# Designing a nanobody against a bacterial glutaredoxin domain-containing protein

Target: MLAGINEIYAAKSKKTVYIDLRKEKLDSETMKKFILGPTGNLRAPTIRIGKKLMVGFNEESYKKVFRL

Starting nanobody (both chains numbered sequentially): QVQLQESGGGLVQAGGSLRLSCAASGTDLSLYVMGWYRQAPGKERELVASIDPFGITEYADSVKGRFTISRDNAKNTVYLQMNSLKPEDTAVYYCAVKPVFYRGGYSDTIYWGQGTQVTVSS

Predicted complex (target, then binder):
């Protein structure tokens, strides 16, 4: 599901992570903790904008991270 | 240390246009939400427009359809195109930037420019 993605922005609880896949490989612990749900699918909600993926941002966490 | 420099303010007649620029130095702003606030005399500073690293924008209701925010990451600069200006838009306009990430979490620190005066005469 990550084919063609250059960057991942992920939120879980009160933590956020940013991964630049052009500069580093995504380790399995980060994938399991922040990106995948219990079934091994991408955590909801998932939004793709071009080559950027946003995972697990609800309205509150989105506002805290991406709004002034 | 982030340093912000606004330009493009001035005096303009109602119905006119201005383009504000905010150039940053000291850091790459590609992972920042960037925007503009304004403050008229005797009023609280208010958000005018913002743009995030995805290019998603937000506007105050009072400026929707008249103002357009954009960013140029290669120039480390954010712009505010202000069309159909009204006397009510008269204010000091401040560039504001906030990093998207800070120490593994989110940041609540906003870095501010010095402000640029926009005056709209009738």
């Amino acid at each position: 599901m990550l084919a063609g993605i250059n960057e991942i922005y992920a939120a879980k609880s009160k933590k956020t992570v940013y991964i630049d896949l052009r500069k580093e490989k995504l380790d399995s612990e980060t994938m399991k903790k922040f990106i995948l749900g219990p079934t091994g699918n991408l955590r909801a909600p998932t939004i793709r904008i071009g080559k950027k993926l946003m995972v697990g941002f609800n309205e509150e966490s989105y506002k805290k991270v991406f709004r002034l | 240390q982030v340093q912000l420099q606004e330009s493009g303010g001035g005096l303009v007649q109602a119905g006119g246009s201005l383009r504000l620029s905010c150039a940053a130095s000291g850091t790459d702003l590609s992972l920042y939400v960037m925007g503009w606030y304004r403050q008229a005399p005797g009023k609280e500073r208010e958000l005018v427009a913002s743009i995030d690293p995805f290019g998603i924008t937000e506007y105050a209701d009072s400026v929707k359809g008249r103002f357009t925010i954009s960013r140029d990451n290669a120039k480390n600069t954010v712009y505010l195109q202000m069309n159909s200006l009204k006397p009510e838009d008269t204010a000091v306009y401040y560039c504001a930037v906030k990093p998207v990430f800070y120490r593994g979490g989110y940041s609540d620190t906003i870095y501010w420019g010095q402000g640029t005066q926009v005056t709209v005469s009738s």

All structures and binding outcomes here are computed predictions, and none comes from an assay.

## The patch around target Phe66

Is Gly35Asn/Phe54Leu/Val100Thr likely to harm binding? In the starting nanobody, Gly35 grazes target Leu68, Val100 rests on target Val65 and Phe66, and Phe54 lies against target Tyr9, Ile49, Lys52, Met54 and Phe66. Yes, the predicted harm is large, and no reliable pose emerges. A smaller side chain at 54 and polar ones at 35 and 100 may all suit this greasy surface poorly.

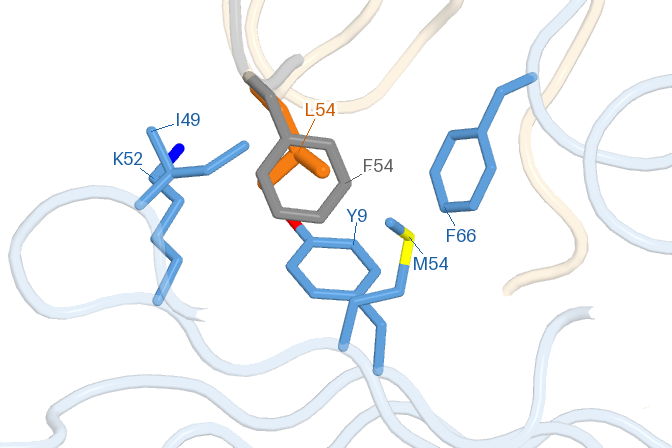
Phe54Leu is overlaid on the earlier pose beside target Tyr9, Ile49, Met54 and Phe66, with the old side chain gray, the new one orange and target residues blue. Throughout, dashed lines are the polar contacts of just the one model drawn; the discussion ignores those that don't recur across predictions.

With Val33Asp/Pro53Tyr/Gly104Ser, would the nanobody hold on more firmly? Val33 touches target Phe66, Arg67 and Leu68, Pro53 meets target Phe66, and Gly104 makes a backbone hydrogen bond with target Thr16. No, the modelled grip is far weaker, with no dependable pose. Burying a charge at 33 is one plausible cost.

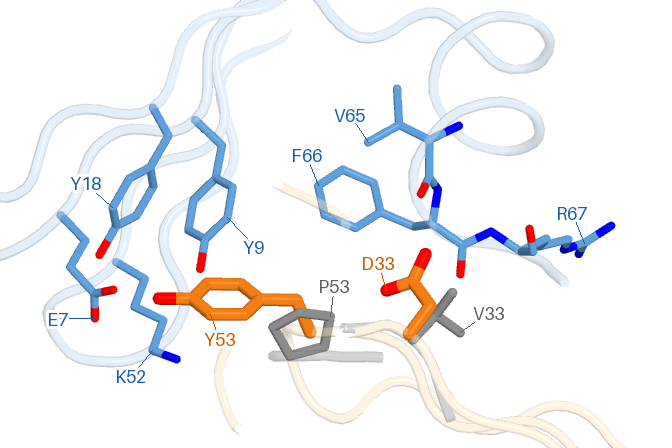
Val33Asp/Pro53Tyr is overlaid on the earlier pose near target Tyr9, Lys52, Phe66 and Arg67.

Does Phe54Leu/Gly104Asn retain less affinity than the working design, still the starting nanobody? It alters the ring on target Phe66 and the glycine bonded to target Thr16. Yes, it is predicted to retain less, and its placement is uncertain. Leucine may underfill the patch, or the loop may need glycine's flexibility.

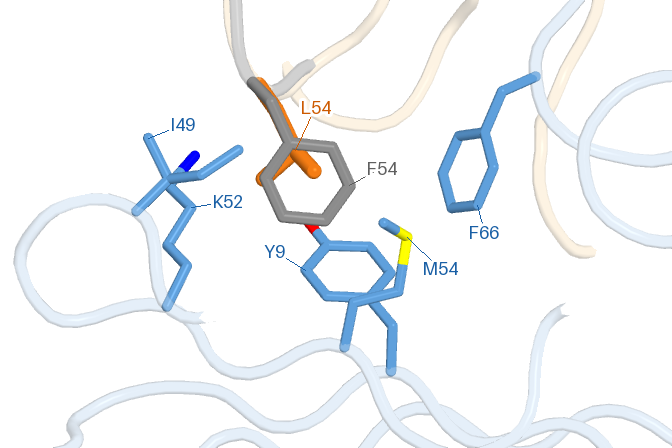
Phe54Leu is overlaid on the earlier pose among target Tyr9, Ile49, Lys52, Met54 and Phe66.

Is Ser50Val/Ile56Met/Ala96Met predicted to be the better binder? Ser50 sits against target Leu68, which Ala96 brushes, while Ile56 skims target Ile49 and Tyr62. No, it is predicted to be much worse and finds no convincing pose. Larger side chains at 50 and 96 may crowd the space around target Leu68.

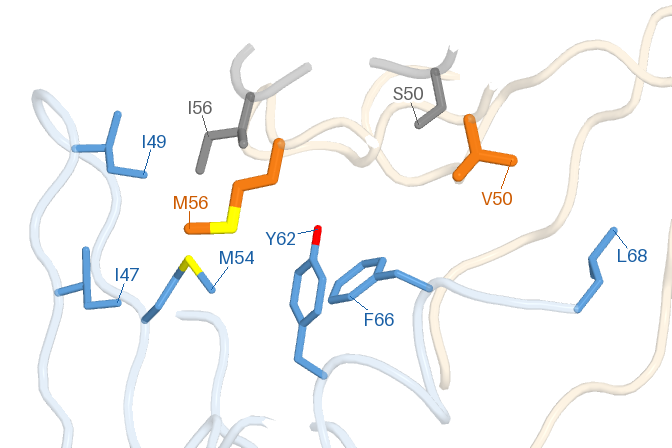
Ile56Met and Ser50Val appear with target Ile49, Tyr62, Phe66 and Leu68.

Is Phe54Ile/Tyr106Phe likely to be harmful? Phe54 covers the patch around target Phe66, and Tyr106 leans on target Lys64 and Val65. Yes, it likely weakens binding, and the model cannot place it securely. A branched chain may not replace the flat ring at 54, although the lost hydroxyl at 106 could also matter.

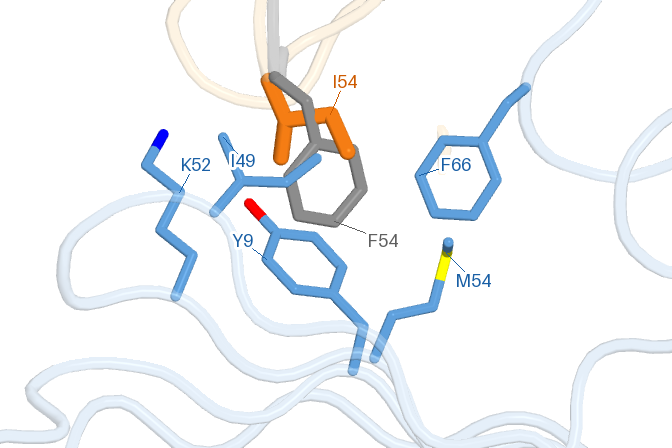
Phe54Ile is overlaid on the earlier pose beside target Tyr9, Ile49, Met54 and Phe66.

Would Asp52Trp/Phe54Ile/Lys98Leu give a firmer hold? Alongside Phe54 on its patch, Asp52 touches target Phe66 and hydrogen-bonds to target Tyr62, while Lys98 bonds to the backbone of target Lys64 and Arg67. No, the expected hold is far looser, without a credible pose. Neither replacement at 52 or 98 is likely to reproduce those bonds.

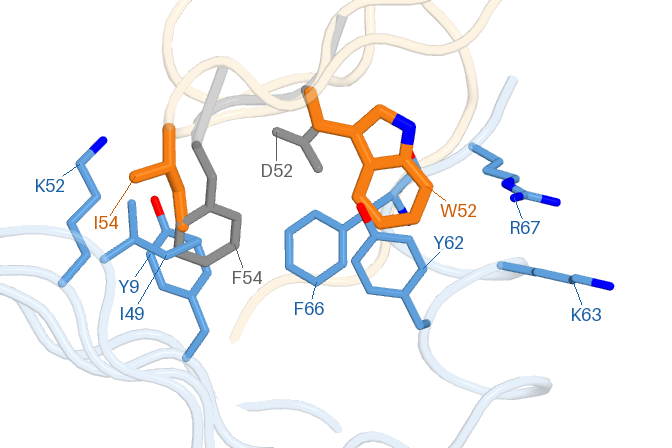
Phe54Ile/Asp52Trp is overlaid on the earlier pose near target Ile49, Tyr62 and Phe66.

## CDR3 and the target strand from Thr16 to Tyr18

Does Pro53Val/Val100Tyr retain less affinity than the working design? Pro53 touches target Phe66, and Val100 touches target Val65 and Phe66. No, it is predicted to hold more, and it becomes the working design. Tyr100 keeps both contacts, reaches target Tyr9, Thr16, Val17, Tyr18 and Phe57, and hydrogen-bonds to the backbone of target Ala10 and Val17. Val53 adds target Tyr9 and a backbone bond to target Lys52. Although the nanobody's Phe101 draws back from the strand, filling a pocket while satisfying its polar groups probably compensates.

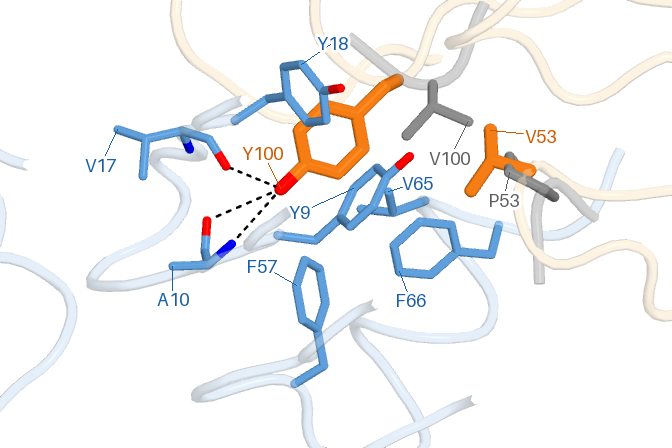
Val100Tyr/Pro53Val appears with target Tyr9, Ala10, Val17, Tyr18, Phe57 and Phe66.

Is Phe101Glu/Tyr102Arg/Asp108Ser predicted to bind better? Phe101 now only grazes target Thr16 and Tyr18, and Tyr102 and Asp108 have no lasting target contact. No, it is predicted to bind far worse, with no settled pose. Such sparse contacts do not explain the drop.

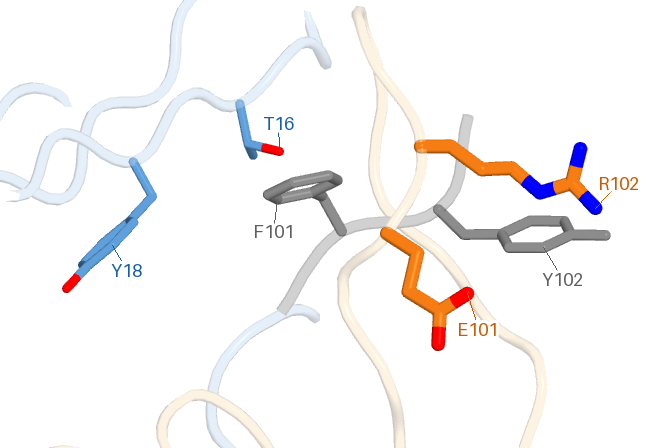
Tyr102Arg/Phe101Glu is overlaid on the earlier pose beside target Thr16 and Tyr18.

Is Glu58Lys/Phe101Thr/Tyr106Asn likely to hurt binding? Glu58 forms a salt bridge with target Arg67, Phe101 skims the strand, and Tyr106 spreads over target Lys14, Thr16, Ser61, Lys64 and Val65. Yes, the predicted damage is severe, and no trustworthy pose remains. Lysine may repel target Arg67, and asparagine offers much less surface than tyrosine.

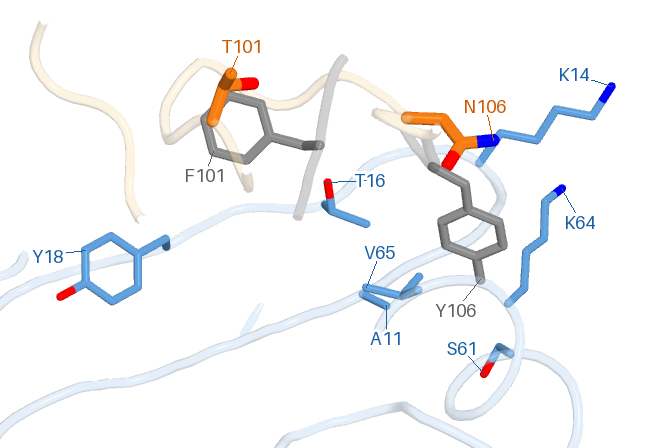
Tyr106Asn/Phe101Thr appears with target Lys14, Thr16, Tyr18, Lys64 and Val65.

Would Phe54Ile/Lys98Leu/Tyr100Ile grip more tightly? Phe54 covers target Phe66, Lys98 bonds to the target backbone, and Tyr100 fills the pocket by target Val17. No, the computed grip is much weaker and the pose unresolved. Losing both rings and the side-chain hydrogen bonds together probably removes too much anchoring.

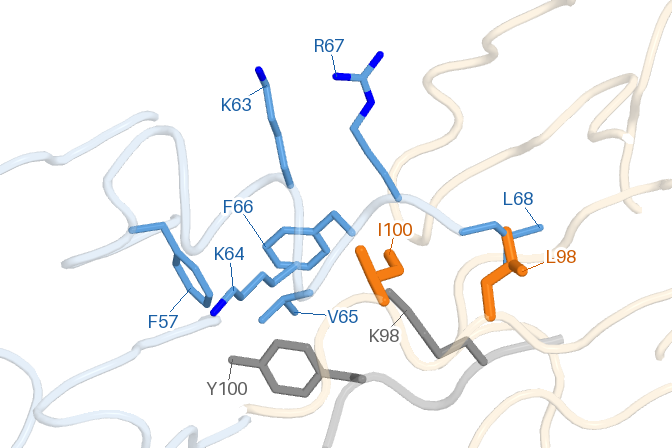
Tyr100Ile/Lys98Leu is overlaid on the earlier pose near target Phe57, Lys64, Val65, Phe66 and Arg67.

## Target Arg67 and Tyr18

Does Val33Ile/Glu58Asp retain less affinity? Val33 nestles against target Phe66, Arg67 and Leu68, and Glu58 pairs with target Arg67. Yes, far less is predicted, with no reliable pose. Both mutations are conservative, but isoleucine may be too large for a snug site, or aspartate may reach differently.

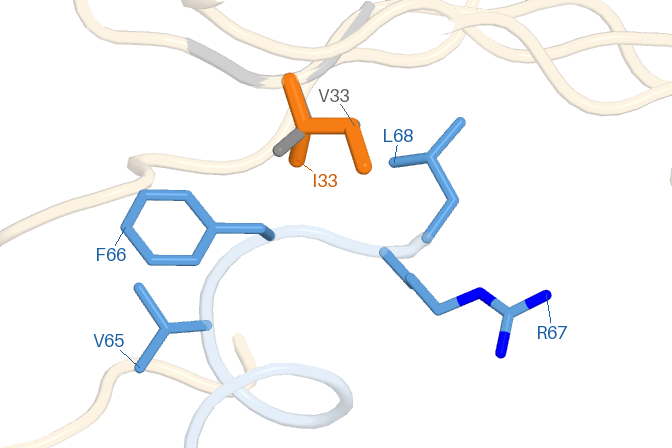
Val33Ile is overlaid on the earlier pose beside target Phe66, Arg67 and Leu68.

Is Leu31Met/Glu58Asn/Tyr100Val the better predicted binder? Leu31 lies on target Tyr9 and Tyr18, Glu58 pairs with target Arg67, and Tyr100 occupies its pocket. No, it is predicted to be worse. Met31 keeps leucine's contacts, but Asn58 loses the salt bridge and Val100 holds only target Phe66. The emptied pocket is a likely cause, though it is not tested alone.

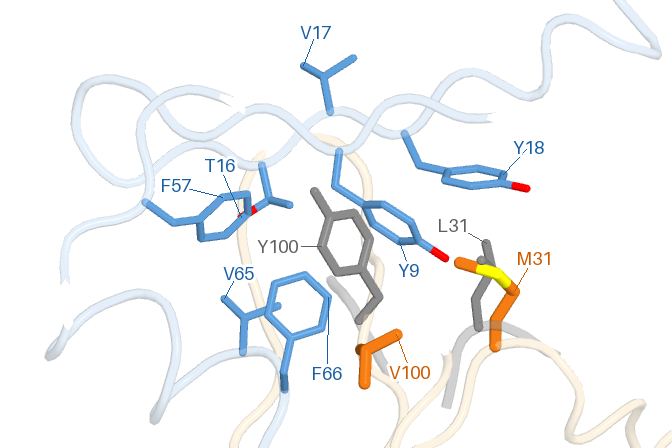
Tyr100Val/Leu31Met appears with target Tyr9, Val17, Tyr18, Phe57 and Phe66.

Is Glu58Asp/Tyr102Arg/Asp108Ser likely to be harmful? Of the original residues, only Glu58 steadily engages the target, at Arg67. No, it is likely beneficial, and it becomes the working design. Asp58 keeps the salt bridge, Ser108 makes no steady contact, and Arg102 lies against target Tyr18 with a backbone-to-backbone hydrogen bond that may secure the loop. In hindsight, Val33Ile and Phe101Glu look like the liabilities in the earlier designs sharing these mutations, at least in those combinations.

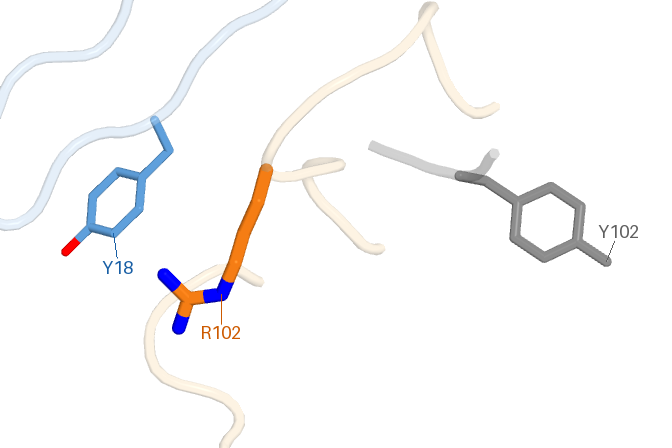
Tyr102Arg appears beside target Tyr18, with the old binder overlaid on the new pose.

## The edges near target Lys14 and Ile49

Would Gly104Lys/Gly105Val hold the target more firmly? Gly104 bonds through its backbone to target Thr16, and Gly105 brushes target Lys14, Lys15 and Thr16. No, the predicted hold is weaker. Both replacements make only glancing contact, and the backbone bonds from positions 104 and 102 disappear. The loop may need glycine at 104, and added positive charge may sit badly near the target's lysines.

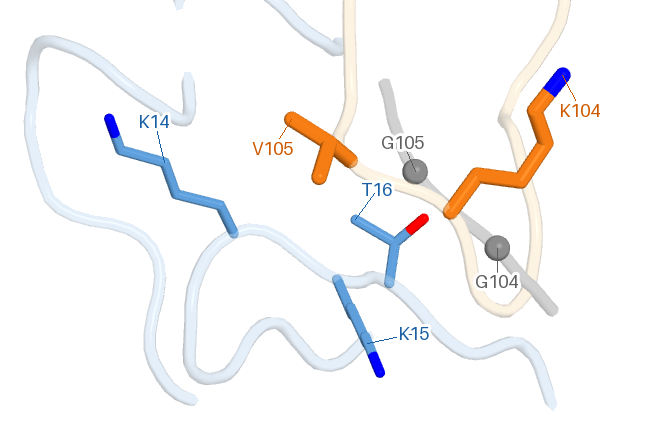
Gly104Lys/Gly105Val appears with target Lys14, Lys15 and Thr16.

Does Ile56Phe/Asp58Phe retain less affinity than the working design? Ile56 just reaches target Ile49 and Tyr62, while Asp58 pairs with target Arg67. No, it is predicted to hold more, and both mutations carry forward. Phe56 settles against target Ile49, whereas Phe58 only grazes target Arg67. Better hydrophobic packing seems to outweigh the lost salt bridge.

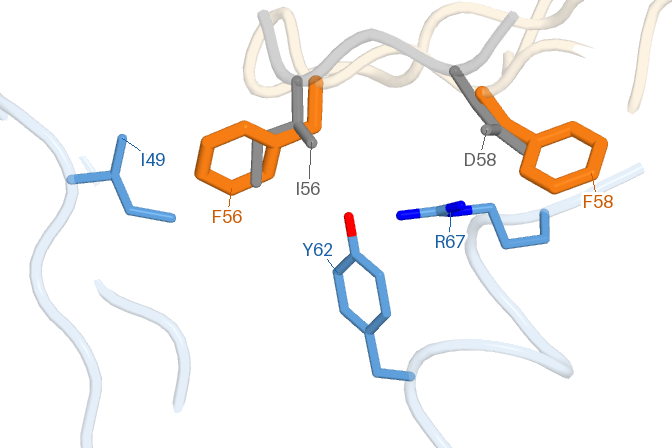
Ile56Phe/Asp58Phe appears with target Ile49, Tyr62 and Arg67.

Is Phe58Asp/Phe101Glu/Gly105Glu predicted to be the better binder? Phe58 skims target Arg67, Phe101 bonds through its backbone to target Thr16, and Gly105 brushes target Lys14 through Thr16. Yes, it is predicted to be better, and it becomes the working design. Asp58 restores the salt bridge, Glu101 keeps the backbone bond, and Glu105 lies against target Lys14, although the nanobody's Asp52 loses its bond to target Tyr62. Acidic groups plausibly suit these basic edges. Since Phe101Glu also belongs to an earlier losing design, its effect may depend on its neighbours.

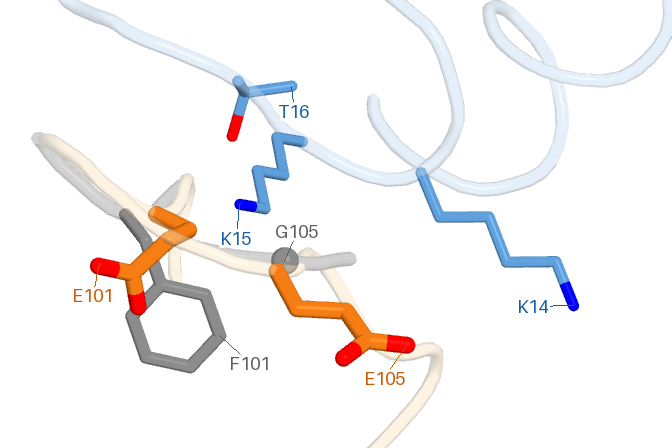
Phe101Glu/Gly105Glu appears with target Lys14, Lys15 and Thr16.

## What this target wants

The best design overall carries Pro53Val/Ile56Phe/Glu58Asp/Val100Tyr/Phe101Glu/Tyr102Arg/Gly105Glu/Asp108Ser. It is predicted to bind far better than the start, with a confidently modelled interface.

Final nanobody: QVQLQESGGGLVQAGGSLRLSCAASGTDLSLYVMGWYRQAPGKERELVASIDVFGFTDYADSVKGRFTISRDNAKNTVYLQMNSLKPEDTAVYYCAVKPYERRGEYSSTIYWGQGTQVTVSS

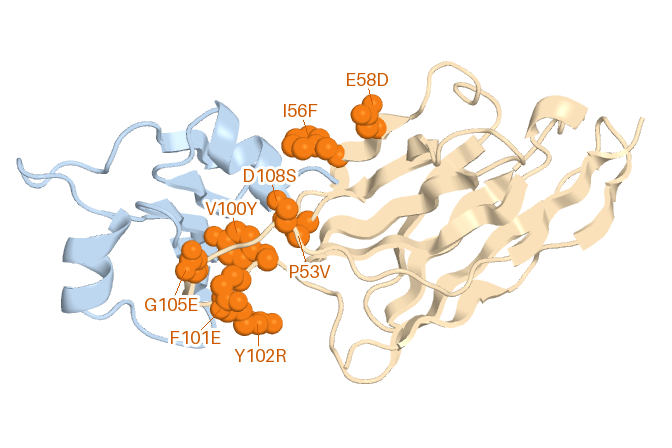
The final complex shows the target in pale blue, the binder in pale orange and side chains that differ from the start as orange spheres.

The predictions favor an aromatic core on the nanobody: Tyr100 in the pocket between target Val17 and Phe66, Phe54 on the neighbouring hydrophobic patch, and Phe56 against target Ile49. Leu31, Val33 and Val53 supply smaller nonpolar contacts, and Lys98 bonds to the target backbone. Along the target's Lys14 to Tyr18 stretch, they favor backbone pairing through Arg102, Gly104 and Tyr106. Acidic side chains at 58 and 105 suit the basic edges, although the salt bridge at 58 appears dispensable.

The predictions argue against removing the rings at 54 and 100, replacing Gly104, adding charge or bulk at 33, crowding target Leu68, or placing lysine opposite the target's basic residues. Because every design combines mutations, each of these preferences remains an inference.